Q: What surface does the binder cover on this target, a rubrerythrin diiron-binding domain-containing protein from the DPANN group?

The target sequence is: MDLKEALKVALEMEQKGHKIYKDAAERTANPHVRETFNYLADQEIHHITEIEDYIASESPVQELKGDTQTQVQDFFTTTTQKFKEKTALAEDDVKAYETGMDLERKGYAFYKQQYEQATGEEAKKFFDFLMHQENAHYELLEKDYEYLSDTIGFFGKEEEHMFEGG

The starting 70-residue minibinder is: MTEEELEAFFAELRRLAGKAKNPRAARRIFNKVFRKRFPPDKATVAERKKLLRAFLKYIRRERKRKRRRQ

The two are predicted to dock like this:
């Protein structure tokens, strides 16, 4: 796949991701879940803009943004402090987290493949950046789901007492 | 994921299992070890979910065994 085709595929992927996250944010009754999916939807807009700029200029236009891992960690910390009361996840929310994680995993795999195939330094740097952003978003979804989901359902009340007695 | 990778993954989980004092701690241990060993392209979400359930079952078994010895 040449660079122009790869950027068009990337654009379509990011546009699909934006719609998925926006729709999930609009459907959820959980304000913490809404905040996370709105954040991720905004991140997809940034990716769309960067990809569109690359397509238009035939090179990356700007210095790639800084530490995505720190930004994601700061968001997670702020959101968990803002919504200290845990609201139980609805089944649709659980599915949305799993869908989002799968989306980010597939995006990571695509950008990794394009990074490996890229012959130009600019293209390699661009795909490396997006690959790491997808990984950071995957981790946010994982952390958020971990924080919001209570493993009580898996163990049940009896199993919870086993942990307390241990 | 290869068999060797899975064996190393669970060996590390077992070494850390004693630190799992509640269900949340067990999930945190799993996520930390999993993120370290498996980039997103190494396992599907379904595979990750299956591995997590296997670890939680292991911990439940170990806590029951520990209680019986007391």

A: It covers a largely helical, acidic face. Binder helix 2 lies along target Glu139, Glu142 and Glu146, the following loop meets target Arg105 and Tyr108, and helix 3 runs from target Glu98 to an aromatic patch of Phe154, Phe155 and Phe163. All structures and binding effects here are computed, not measured.

Q: The first round is p.Arg24His, in helix 2. What happens?

A: Binder Arg24 sits near a like charge, target Lys86. The variant ranks about level with the start, which remains the parent sequence, meaning the best design so far. Histidine only grazes target Glu146, Tyr147, Ser149 and Thr151, so relieving that repulsion seems to matter little.

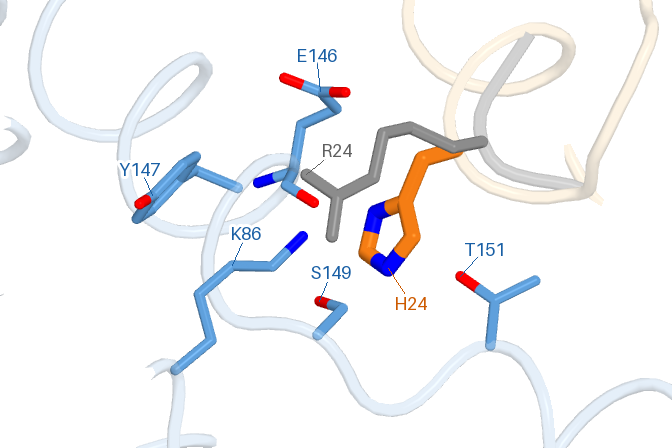
Binder p.Arg24His, old side chain gray and new orange, with target Lys86, Glu146, Tyr147, Ser149 and Thr151 in blue. Throughout, dashed lines are the polar contacts of just the one model drawn; the text follows the consensus of the predictions, so the two can differ.

Q: What about p.Arg27Asn + p.Arg35Glu, in the same helix?

A: Binder Arg27 brushes target Glu146 and Ser149, while Arg35 rests against target Glu139 and forms a salt bridge with Glu142. The pair ranks far lower, with no reliable binding pose. An acid facing those glutamates probably repels them, though either change could be responsible.

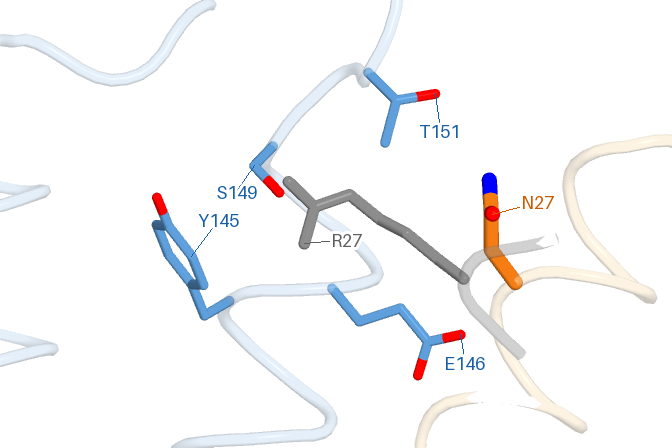
Binder p.Arg27Asn, overlaid on the parent pose, with target Tyr145, Glu146, Ser149 and Thr151.

Q: And p.Asp41Thr, in the loop?

A: Binder Asp41 touches target Tyr108 and Ala109 and pairs with Lys112. Predicted affinity decreases, and the binder's placement becomes uncertain. Neutral threonine cannot keep the salt bridge, which may explain the loss.

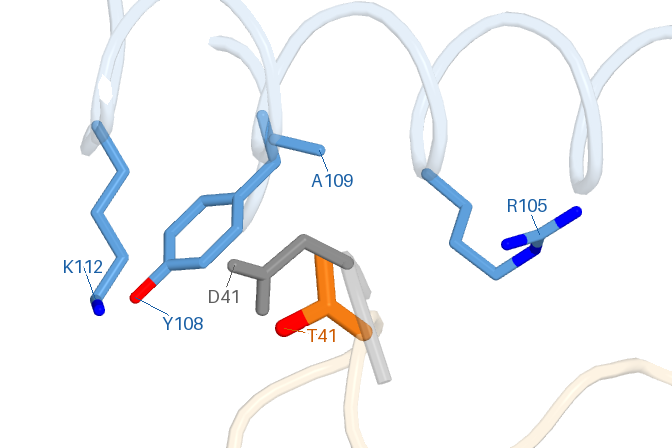
Binder p.Asp41Thr with target Arg105, Tyr108, Ala109 and Lys112.

Q: How does p.Thr44Asp fare?

A: Thr44, in the binder loop, leans on target Arg105. The variant scores below the parent sequence and has no dependable pose. Aspartate might have paired with that arginine, but threonine's shape and neutral polarity may suit this spot better.

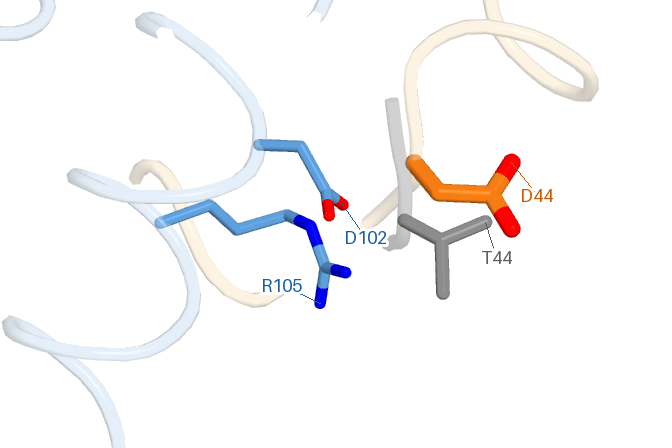
Binder p.Thr44Asp with target Asp102 and Arg105.

Q: What does p.Pro40Asp + p.Arg67Tyr do?

A: Binder Pro40 nestles among target Arg105, Tyr108, Asn135 and Tyr138, and Arg67, in helix 3, touches target Met162. Predicted affinity decreases sharply, leaving no trustworthy pose. Losing a rigid, well-packed loop proline is a plausible cause, but its effect is not isolated.

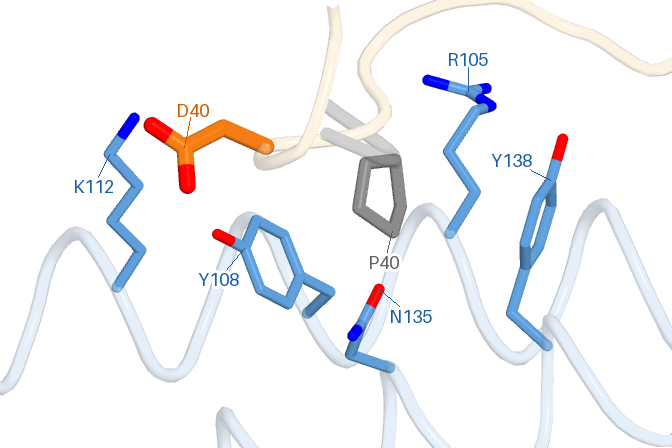
Binder p.Pro40Asp, overlaid on the parent pose, with target Arg105, Tyr108, Asn135 and Tyr138.

Q: And p.Lys57Tyr, in helix 3?

A: Binder Lys57 only skims target Phe154. The ranking is essentially unchanged, so the parent sequence stays. Tyrosine finds no lasting contact, suggesting that this position is too peripheral for aromatic packing.

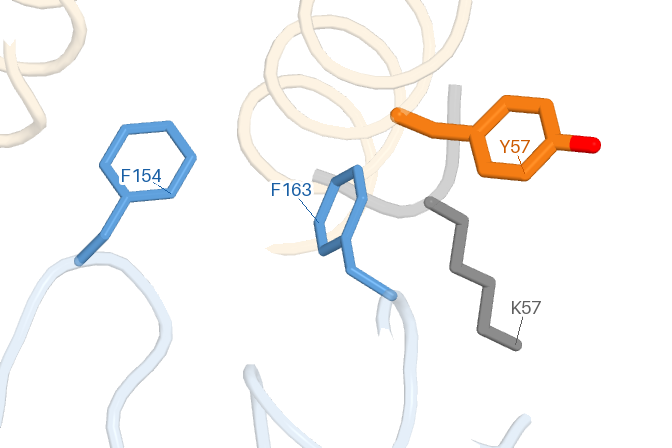
Binder p.Lys57Tyr with target Phe154 and Phe163.

Q: What about p.Arg53Trp + p.Leu56Ala, nearby?

A: Binder Arg53 grazes target Phe154, and Leu56 lies against Phe154 and Phe155. The pair scores about the same and is not kept. Tryptophan settles on target Phe154 and alanine retains both rings, while binder Arg27 gains target Phe155 and binder Leu52 gains target Phe154. The added packing may merely offset the lost leucine bulk.

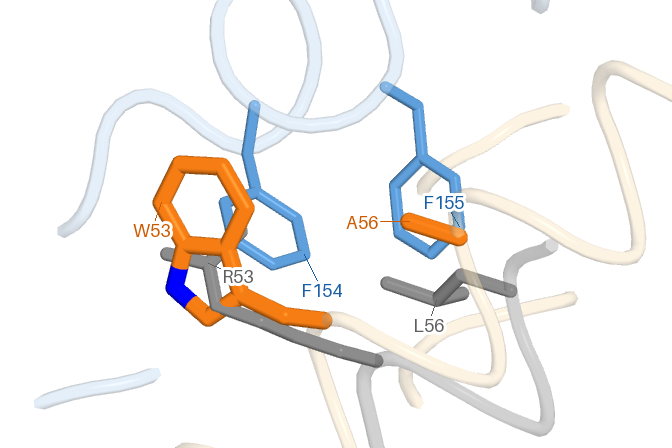
Binder p.Arg53Trp + p.Leu56Ala with target Phe154 and Phe155.

Q: How does the round with p.Pro23Ile + p.Thr44Glu go?

A: Pro23, in binder helix 2, sits against target Phe155 and Phe163, and Thr44 against target Arg105. The changes are predicted to weaken binding, and the pose is unresolved. This fits a preference for threonine at position 44, though losing the proline could also contribute.

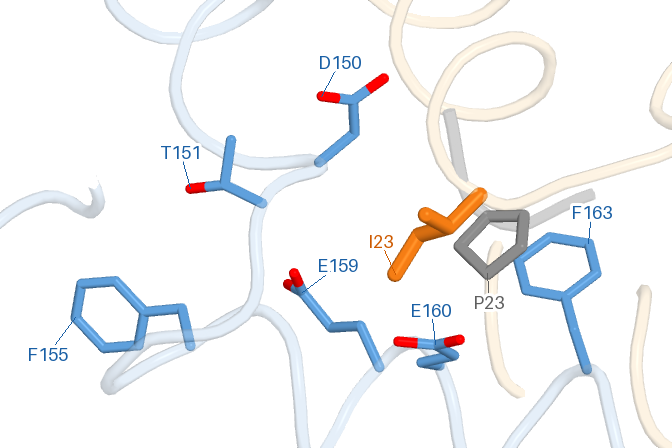
Binder p.Pro23Ile with target Phe155, Glu159, Glu160 and Phe163.

Q: And p.Arg35Gln + p.Arg67Met?

A: Binder Arg35 contacts target Glu139 and bridges to Glu142, while Arg67 meets target Met162. This variant ranks lower, without a clear pose. Both replacements of Arg35 remove a positive charge facing acids, a likely cost, but neither comes alone.

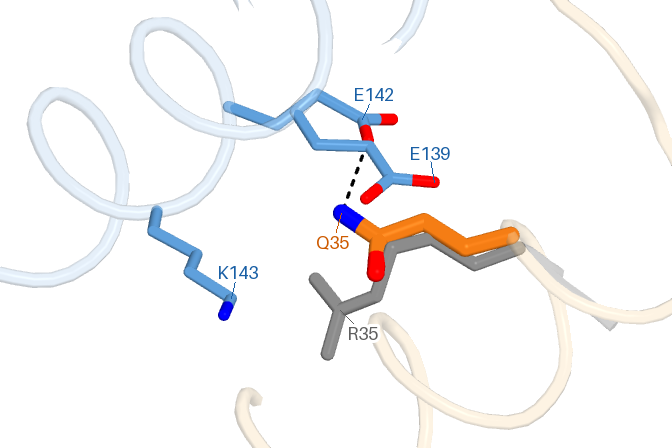
Binder p.Arg35Gln with target Glu139, Glu142 and Lys143.

Q: What happens with p.Arg28Glu?

A: Arg28, in binder helix 2, makes a backbone hydrogen bond to target Glu146. Predicted affinity decreases, and the binder cannot be placed reliably. Glutamate offers the same backbone, so the side chain probably matters, with a positive charge better suited to these acidic surroundings.

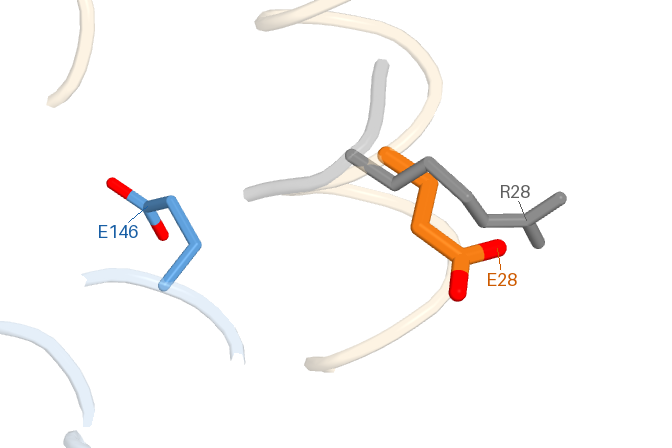
Binder p.Arg28Glu with target Glu146.

Q: And p.Pro39Lys?

A: Pro39, in the binder loop, rests on target Tyr108. The variant ranks far higher and becomes the parent sequence. Lysine keeps that contact. Binder Val45 gains a backbone hydrogen bond to target Asp102, and binder Arg48 trades packing against target Glu142 for a hydrogen bond to Tyr138, although binder Arg35 now nears positively charged target Lys143. Releasing the proline's constraint may let the loop and its neighbors seat better.

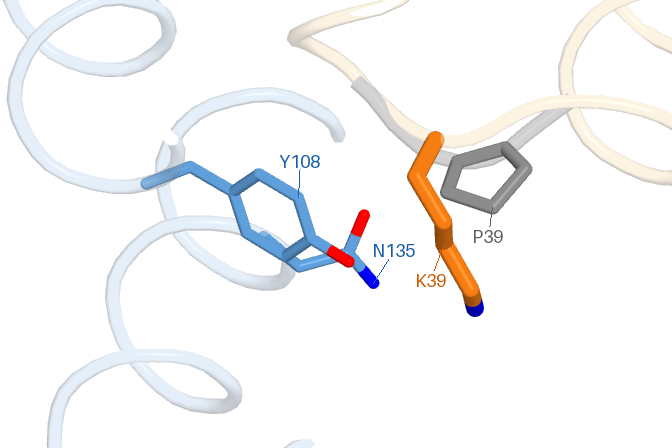
Binder p.Pro39Lys with target Tyr108 and Asn135.

Q: With Lys39 carried forward, what does p.Thr44Leu do?

A: Binder Thr44 still touches target Arg105. Leucine scores far below the parent sequence, with no settled pose. Since acidic and hydrophobic replacements alike accompany losses, threonine's compact, branched, polar side chain may support the loop's shape.

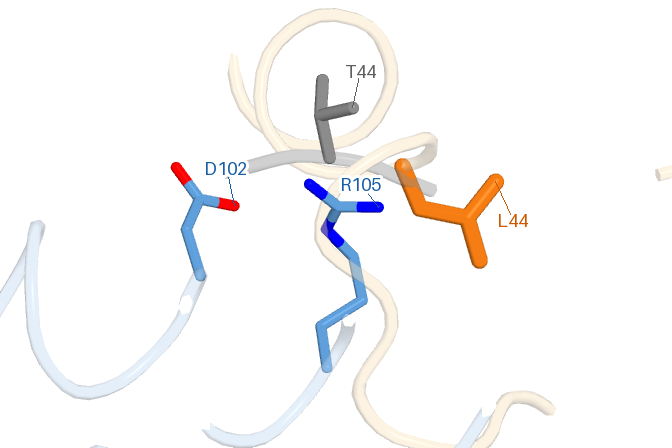
Binder p.Thr44Leu, overlaid on the parent pose, with target Asp102 and Arg105.

Q: What about p.Arg28Ala + p.Asn31Asp?

A: Binder Arg28 now lies against target Glu146, keeps its backbone bond there and forms a salt bridge with Asp150. Binder Asn31 touches target Glu142 and hydrogen-bonds to Glu146. The pair is predicted to weaken binding greatly, and no reliable pose emerges. Both changes make helix 2 less positive, probably a poor match for these acids, though their shares are unknown.

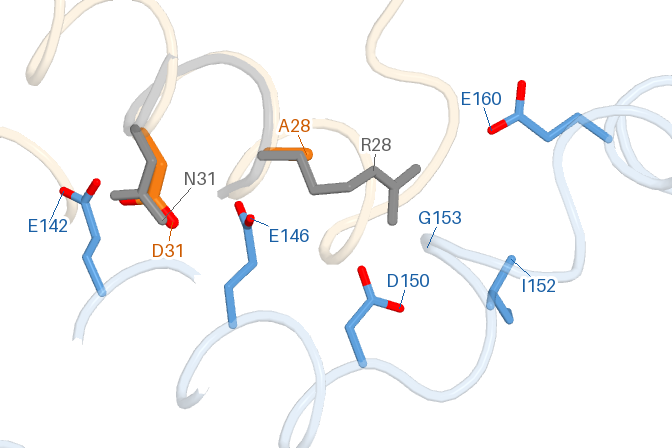
Binder p.Arg28Ala + p.Asn31Asp, overlaid on the parent pose, with target Glu142, Glu146 and Asp150.

Q: How does p.Arg24His + p.Arg63Lys fare?

A: In this parent sequence, Arg24 rests against target Asp150, and Arg63, in helix 3, has no stable contact. Predicted affinity increases greatly, and both changes are carried forward. His24 lies against target Asp150 and Phe155, hydrogen-bonding to Asp150 and the Thr151 backbone, while Lys63 reaches target Phe163. Binder Arg27 gains a hydrogen bond to target Ser149, and binder Pro23 and Lys49 gain packing with target Phe155 and Glu98, respectively.

Histidine's polar ring plausibly suits this boundary between acidic and aromatic residues. Yet it makes no clear difference alone in the starting design, so the gain could reflect Lys63, the Lys39 background or a combination.

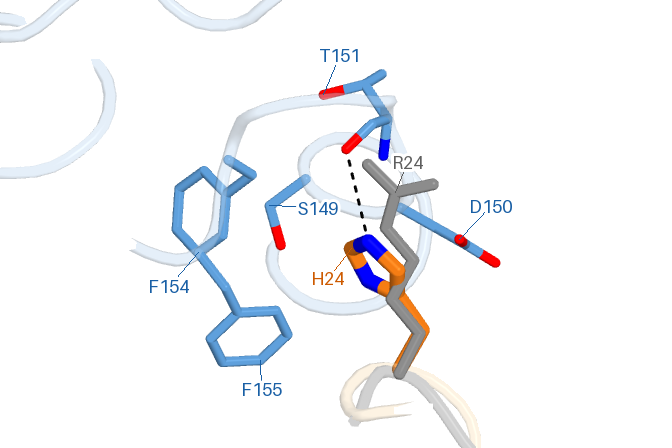
Binder p.Arg24His, with the old binder overlaid on the new pose, beside target Ser149, Asp150, Thr151 and Phe155.

Q: And p.Pro23Phe?

A: Binder Pro23 contacts target Phe155 and Phe163. The variant ranks far lower. Phenylalanine keeps target Phe163 but exchanges Phe155 for Glu160. Binder His24 loses its bond to target Thr151, binder Lys49 loses packing with target Glu98, and binder Arg35 meets target Lys143. A larger residue probably disturbs the fit of helix 2, consistent with the earlier isoleucine variant.

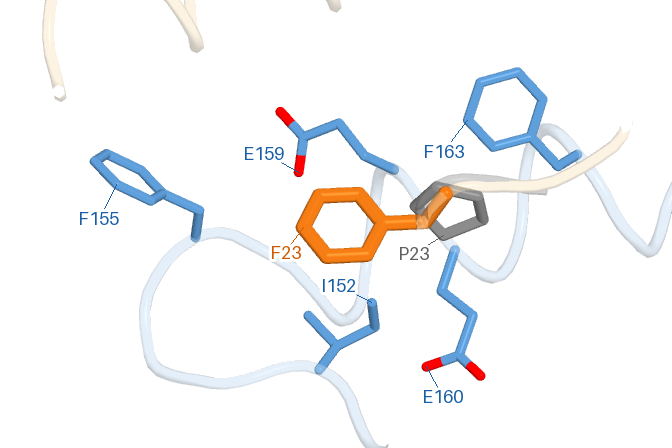
Binder p.Pro23Phe with target Phe155, Glu160 and Phe163.

Q: What does p.Arg27Gln + p.Asp41Glu do?

A: Binder Arg27 hydrogen-bonds to the side chain and backbone of target Ser149 and touches Phe155. Binder Asp41 meets target Tyr108 and Ala109 and pairs with Lys112. Predicted affinity decreases steeply. Gln27 keeps only target Phe155, whereas Glu41 retains its contacts and adds packing against target Lys112; binder Pro23 also picks up target Glu160. The lost hydrogen bonds are the likelier cause, but the longer acid cannot be cleared.

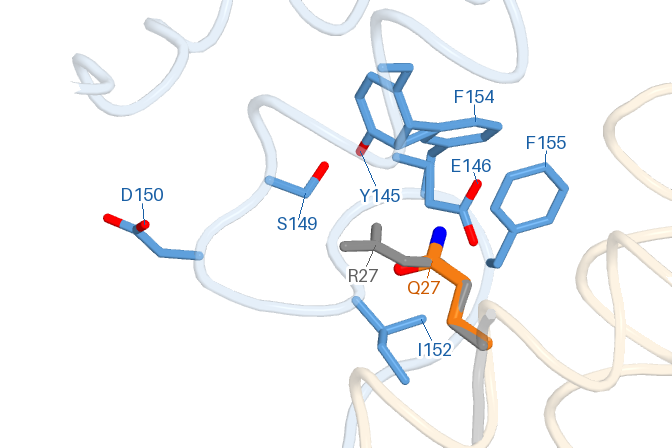
Binder p.Arg27Gln with target Glu146, Ser149, Asp150 and Phe155.

Q: And the round with p.Ala43Gly?

A: Ala43, in the binder loop, hardly reaches target Arg105. Glycine scores far below the parent sequence and leaves the pose uncertain. Contacts do not explain this; extra flexibility may unsettle the loop.

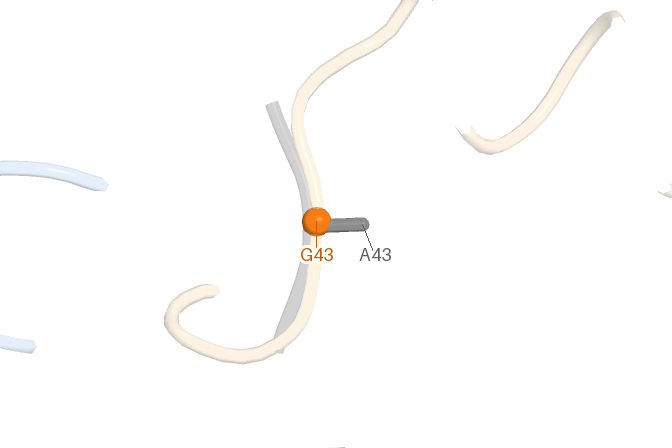
Binder p.Ala43Gly, with no target residue close enough to draw.

Q: What about p.His24Met?

A: Binder His24 touches target Asp150 and Phe155 and hydrogen-bonds to Asp150 and the Thr151 backbone. The change is predicted to weaken binding. Methionine lies against target Glu146, Asp150 and Phe155 but makes neither bond, suggesting that packing alone is insufficient in this background.

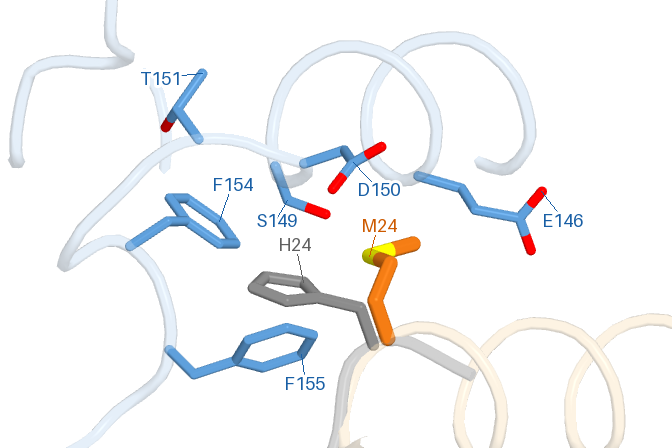
Binder p.His24Met with target Glu146, Asp150, Thr151 and Phe155.

Q: Which design ranks highest overall?

A: The one carrying p.Arg24His + p.Pro39Lys + p.Arg63Lys. It ranks far higher than the start, and its interface is predicted with confidence.

Its sequence is: MTEEELEAFFAELRRLAGKAKNPHAARRIFNKVFRKRFKPDKATVAERKKLLRAFLKYIRREKKRKRRRQ

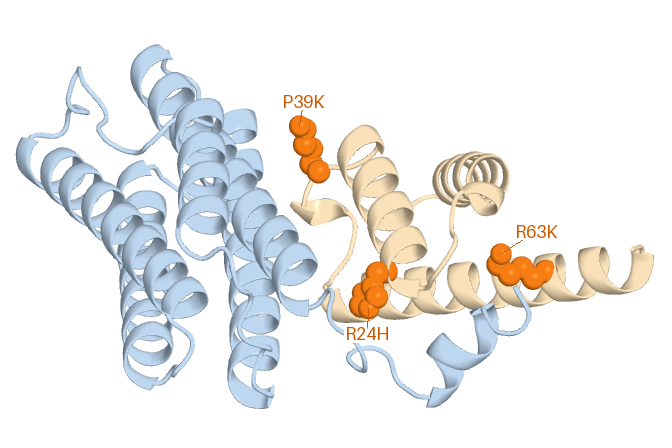
The final complex, target pale blue and binder pale orange, with side chains that differ from the start as orange spheres.

Q: What does this target want from a binder?

A: Along helix 2, the predictions favor positive charges and hydrogen-bond donors: binder His24 and Arg28 at target Asp150, Arg27 at target Ser149, Asn31 at target Glu146 and Arg35 at target Glu142. Much of that evidence comes from paired changes.

In the binder loop, they favor lysine over proline at 39, with Pro40 against target Tyr108 and Tyr138, Asp41 facing target Lys112, and Ala43 and Thr44 retained. Binder Val45, Arg48 and Lys49 are never varied, but in the modelled complex valine covers target Met101 and the basic residues pair with target Glu142 and Glu98.

At target Phe155 and Phe163, the predictions favor compact Pro23, with binder Leu56, Ile59 and Lys63 adding nonpolar contact to Phe163. They disfavor bulk at binder position 23, new acids on the contact face of helix 2, glycine at 43, and acids or leucine at 44.